# Minibinder variants against a putative N-acetylmannosamine-6-phosphate 2-epimerase

The target was the putative N-acetylmannosamine-6-phosphate 2-epimerase of Shouchella clausii.

Target sequence: MHAVLKKMKNKLVVSCQALEEEPLHSSFIMGRMALAAKQGGASGIRANSKEDILEIKSTVDLPVIGIVKRHYPGSDVYITATMTEVDELMEANVDMIAMDATKQKRPKQSLAEMVAAIRNQYPSVALMADVSTLEEAIEADRLGFDCISTTLVGYTAYTAGASASDNDFALLKEMVQAVKAPVIAEGKMNTPALAKCALKAGAHSVVVGGAITRPQQITKTFVEALQ

Starting binder sequence: QRLTDLTGMSLDQAVAFMEREADESGSKKGASAAEKFRAVVSSGNADSDEGQERLKELFPEFLRMQMDF

Structure prediction before any mutation:
Amino acid sequence: MHAVLKKMKNKLVVSCQALEEEPLHSSFIMGRMALAAKQGGASGIRANSKEDILEIKSTVDLPVIGIVKRHYPGSDVYITATMTEVDELMEANVDMIAMDATKQKRPKQSLAEMVAAIRNQYPSVALMADVSTLEEAIEADRLGFDCISTTLVGYTAYTAGASASDNDFALLKEMVQAVKAPVIAEGKMNTPALAKCALKAGAHSVVVGGAITRPQQITKTFVEALQ
Amino acid sequence: QRLTDLTGMSLDQAVAFMEREADESGSKKGASAAEKFRAVVSSGNADSDEGQERLKELFPEFLRMQMDF
């Protein structure tokens, strides 16, 4: 088990991301968000882009899971899809790289080719596989990912409408039983109760994003409740 | 292969899903992709090869916009 995963066991990772259309879109603000998450007891940060990661690392002393979201025409893979994005993350000296490990069409190298290239060029960095299905989790485990995350459940065309919490976390439980690598629960873990249930279902740790870091979404939940 | 076979949703179910998810997230880009998808479904060309190609472009685009949230 990679050392970064030991730090995260039974702990919360906060995903600090705000995209261009969002009111908190700013590397400076993402650094402040990470500090707030640390003060609240978070044990790690997930973040998008070299610039945000550099600011977060200058602000907190927490493990950072990095992604680069980049769209390629003709590709349904957009989370750390090529070695270009891997190189950008390594320039920010991330503790872990998360990447799409689904069976969807990629823009350049196959998943197996990318894992081999990363292990050759960056042998020490931890790898997280963002998956949408049990079969993708099993393949990612076989390829030697350090951990497997439910991040893309519901975000592939063939899993649209699904959630990791469906059927009392049945999919998460199946992944935990089928793979040797730690399994991370991420995606619509929108309440403390759901996050706790994910740990009880066998998740190594839980990643929470907008339910902590998007006040426009949090505000909406209060507005809807008062209607 | 048709979008309904890929997703397991009827086109009307897919529209309802996309509109509900975009509303809940507040994603403007997601809402725009959902609107374009509805337009193809309503056009009468949804069953054509061109219509299906457009739907199979828009649905993953929508999911990508929602993943940002």

All structures and binding outcomes here were computed predictions, and none was measured experimentally.

## L6->I/D68->Q

L6->I/D68->Q left predicted affinity about level with the starting design, which remained the template. In binder helix 1, I6 lay against target A157 and Y158, as leucine had. In the C-terminal loop, D68 had only grazed target R214, whereas Q68 formed a backbone hydrogen bond with it and met target L19. Lost packing at binder T7, K29 and P60 may have offset these gains.

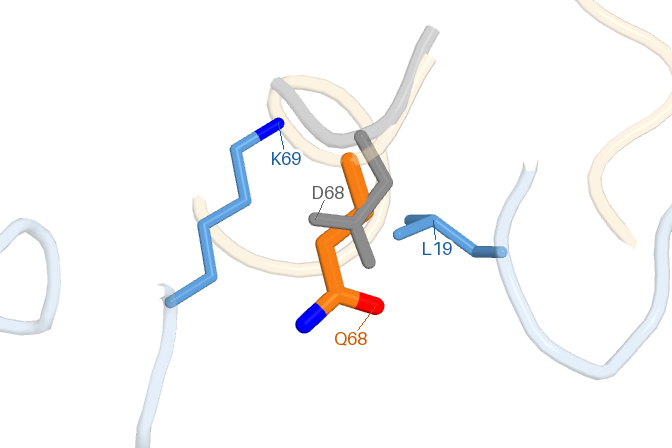
D68->Q near target L19 and K69, with the old side chain gray, the new one orange and target residues blue. Here and below, any dashes link polar atoms that lie close in one sampled model; the text follows the consensus of the predictions, so the two can differ.

## K28->H/L63->E

The K28->H/L63->E variant was predicted to bind far worse. In the template, K28 in helix 3 made a backbone hydrogen bond to target E21, and L63 in helix 4 rested on target Y155 and T156. The variant could not be placed reliably. Burying a charge at position 63 was a plausible cause, although neither mutation was tested alone.

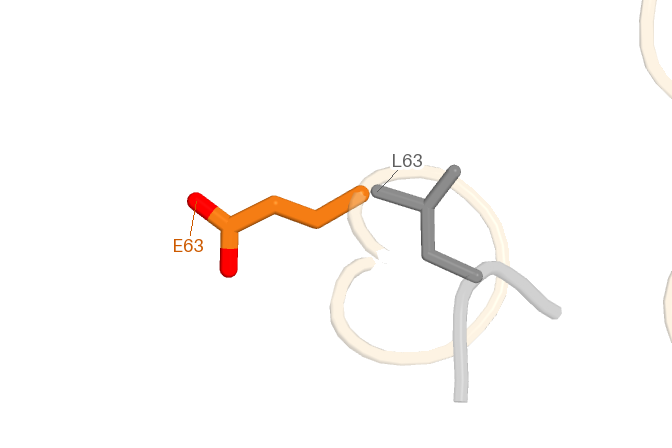
L63->E, with the old binder superimposed on the new pose and no target residue close enough to draw.

## D23->Q

D23->Q made little difference to predicted binding and was not kept. Glutamine removed a negative charge in helix 2 near target E224 and added a backbone hydrogen bond to target K220. Other contacts formed too, but binder S27 lost its hydrogen bond to target E21, so the changes may have cancelled out.

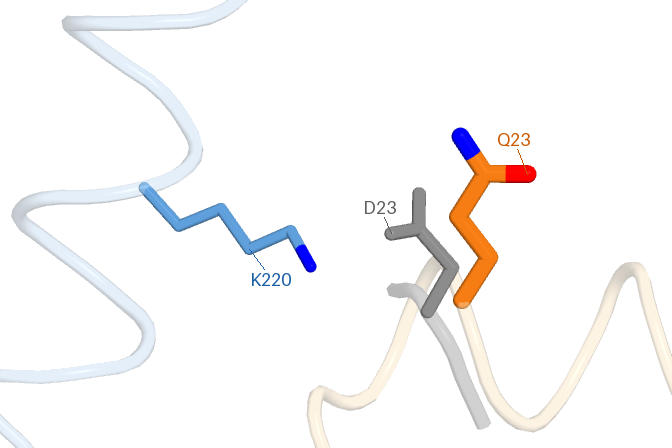
D23->Q beside target K220.

## D23->E/Q66->M

With D23->E/Q66->M, the modelled interface deteriorated. Binder E23 gained a backbone hydrogen bond to target K220, while position 66 in helix 4 only brushed target Y155 with either side chain. Hydrogen bonds from binder S27 to target E21 and from binder R64 to target H71 disappeared, which may explain the decline.

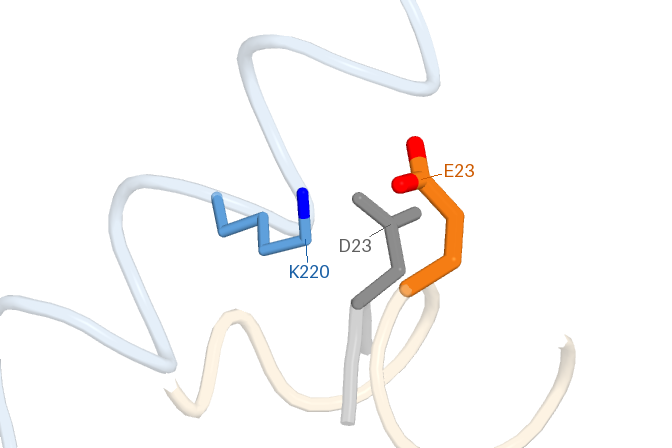
D23->E beside target K220.

## D68->Q

On its own, D68->Q sharply decreased predicted affinity. The template's aspartate had made only marginal contact with target R214, yet the variant had no dependable binding pose. The contacts did not explain this, or why the same mutation had been tolerated alongside L6->I.

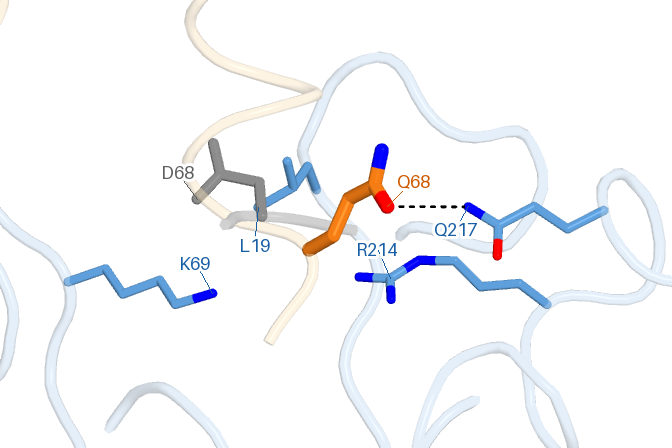
D68->Q with target L19, K69, R214 and Q217.

## L63->V

L63->V was predicted to destabilize the complex severely. Valine still touched target Y155 and T156, but contacts shifted elsewhere: binder E21 lost its salt bridge to target K188, and binder S27 its hydrogen bond to target E21. The shorter, β-branched side chain, which is less suited to a helix, may have changed how the whole binder sat.

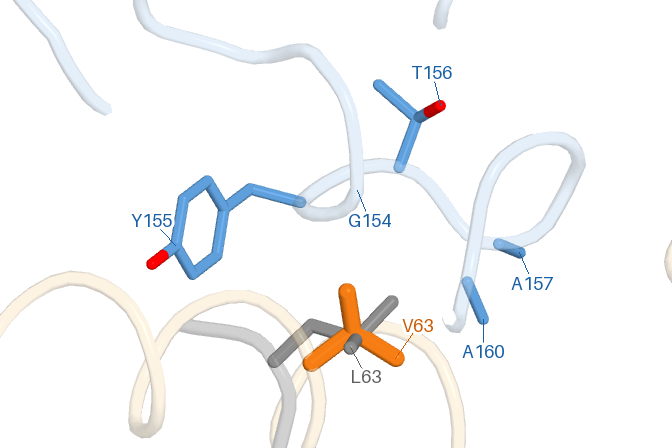
L63->V among target G154, Y155, T156, A157 and A160.

## F17->Y/D68->Q

F17->Y/D68->Q slightly improved the modelled interface and became the template. In helix 2, Y17 preserved the ring packing against target A160 and G161 and added a hydrogen bond to the G161 backbone, as its hydroxyl allows. Binder Q68 lay against target R214, with a backbone hydrogen bond to it and a hydrogen bond to target Q217. Binder F69 also gained packing with target Y155, E186 and G187. Since D68->Q had fared poorly alone and F17->Y was not isolated, the gain could be assigned only to the pair.

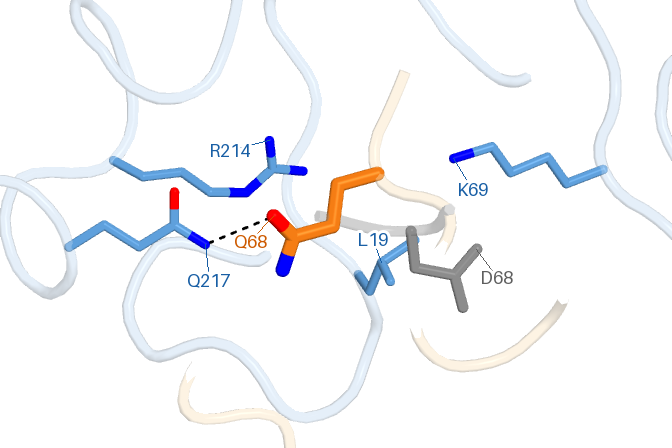
D68->Q in the double variant, with target L19, K69, R214 and Q217.

## F59->Y

Predicted affinity fell steeply with F59->Y. In helix 4, F59 had packed against target A157 and A160, whereas the variant's placement was uncertain. These small nonpolar side chains probably offered the added hydroxyl neither room nor a partner.

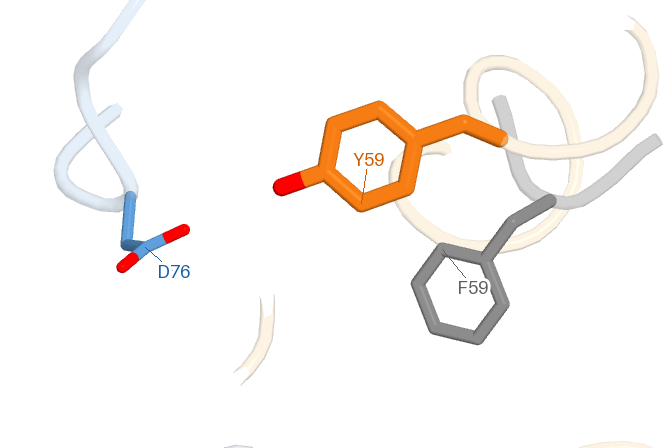
F59->Y near target D76, with the old binder superimposed on the new pose.

## M65->A

The M65->A variant was predicted to bind better and was carried forward as the template. Both side chains at this helix 4 position only skimmed target L19. Nearby, binder Q66 gained packing on target Y155, and binder F69 exchanged target E186 and G187 for L152. Removing bulk may have let the binder's C-terminal end settle more favorably.

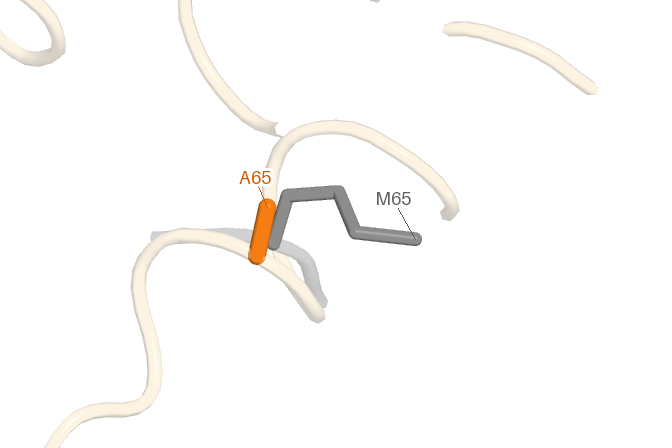
M65->A, with no target residue near enough to show.

## T7->I

T7->I left predicted binding essentially unchanged and was not retained. Either residue in helix 1 contacted target A157, so the more hydrophobic side chain found no new partner. Elsewhere, binder K28 replaced K29 in packing against target E21, and binder L6 and Y17 lost some packing.

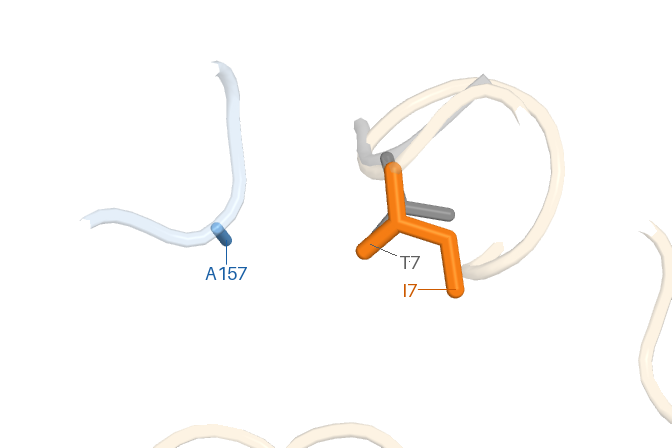
T7->I against target A157.

## F69->N

Predicted affinity held steady with F69->N, and the template was unchanged. The terminal phenylalanine had covered target T151, L152 and Y155, with backbone hydrogen bonds to target Q17 and K69. Asparagine kept the bond to target K69 and met target E186. Binder M67 picked up target T151, perhaps compensating in part for the missing ring.

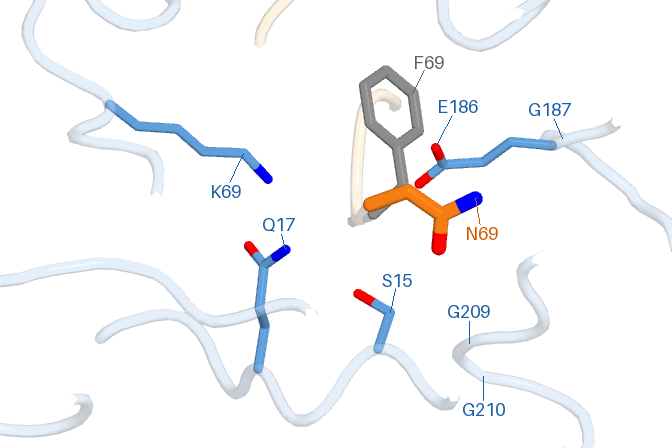
F69->N among target S15, Q17, K69, E186, G187, G209 and G210.

## M67->Y

M67->Y was predicted to destabilize the complex. In the C-terminal loop, methionine had nestled among target Y78, I79, L152 and Y155. Tyrosine kept these partners, added others and hydrogen-bonded to target R46, but lost the backbone hydrogen bond to target K69. Binder S25 also lost its backbone bond to target Q217. The rigid ring may have fitted less well than flexible methionine despite its wider reach.

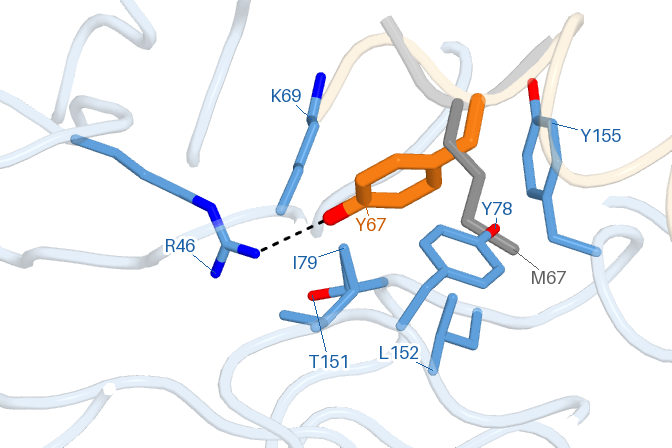
M67->Y surrounded by target R46, K69, Y78, I79, T151, L152 and Y155.

## T7->F/K29->H

The modelled interface deteriorated greatly with T7->F/K29->H. Binder F7 reached target Y158 as well as A157, but binder L6 lost both and binder M9 lost target A160, suggesting that the ring displaced its neighbors. In helix 3, H29 still touched target E21 but lacked lysine's backbone hydrogen bond to it. Either mutation could have been responsible.

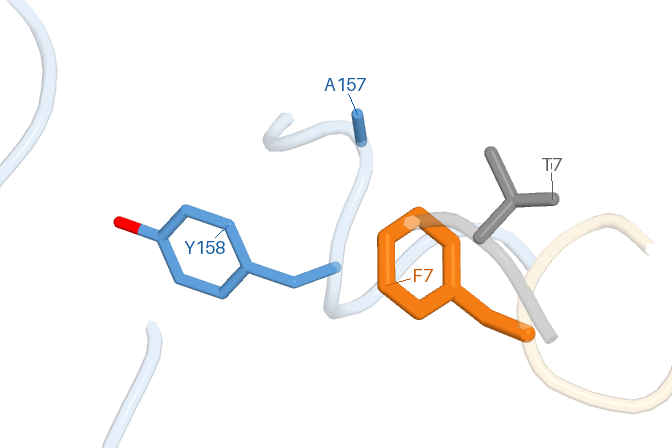
T7->F against target A157 and Y158.

## P60->Q

P60->Q slightly increased predicted affinity and was kept. Both residues rested against target D76, so the contacts did not explain the gain. Replacing proline, which lacks a backbone amide hydrogen, may have steadied helix 4.

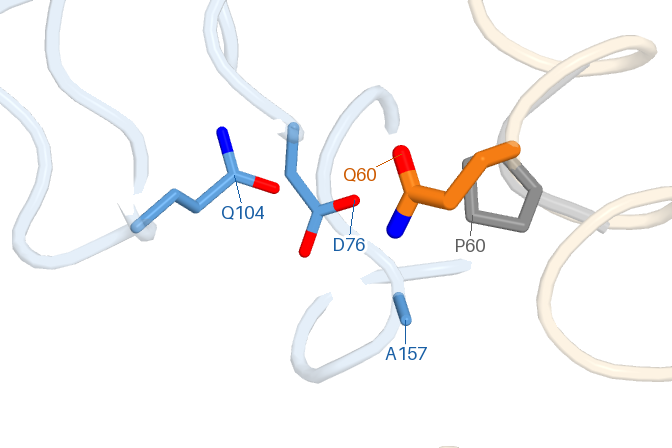
P60->Q with target D76, Q104 and A157.

## Final design and target preferences

The best design carried F17->Y/P60->Q/M65->A/D68->Q and was predicted to bind far better than the start, with a confidently modelled interface.

Final binder sequence: QRLTDLTGMSLDQAVAYMEREADESGSKKGASAAEKFRAVVSSGNADSDEGQERLKELFQEFLRAQMQF

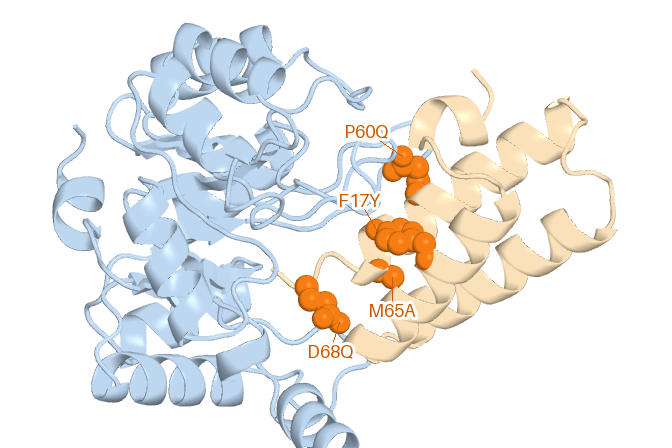
The final complex, with the target pale blue, the binder pale orange and side chains that differ from the start as orange spheres.

The predictions favor closely fitted nonpolar side chains along the target loop from T151 to G161: phenylalanine at binder position 59, leucine at 63 and methionine at 67, supported by L6, M9 and threonine or isoleucine at 7. They also favor a small residue at 65, glutamine slightly over proline at 60, and Y17 together with Q68. Polar contacts complete the modelled interface, including binder E21 with target K188 and binder R64 with target H71, while binder position 69 accepts phenylalanine or asparagine.

The predictions argue against tyrosine at binder position 59 or 67, valine at 63 and D68->Q alone. A charge at 63 and a bulky ring at 7 also look unfavorable, although each was seen only alongside another mutation.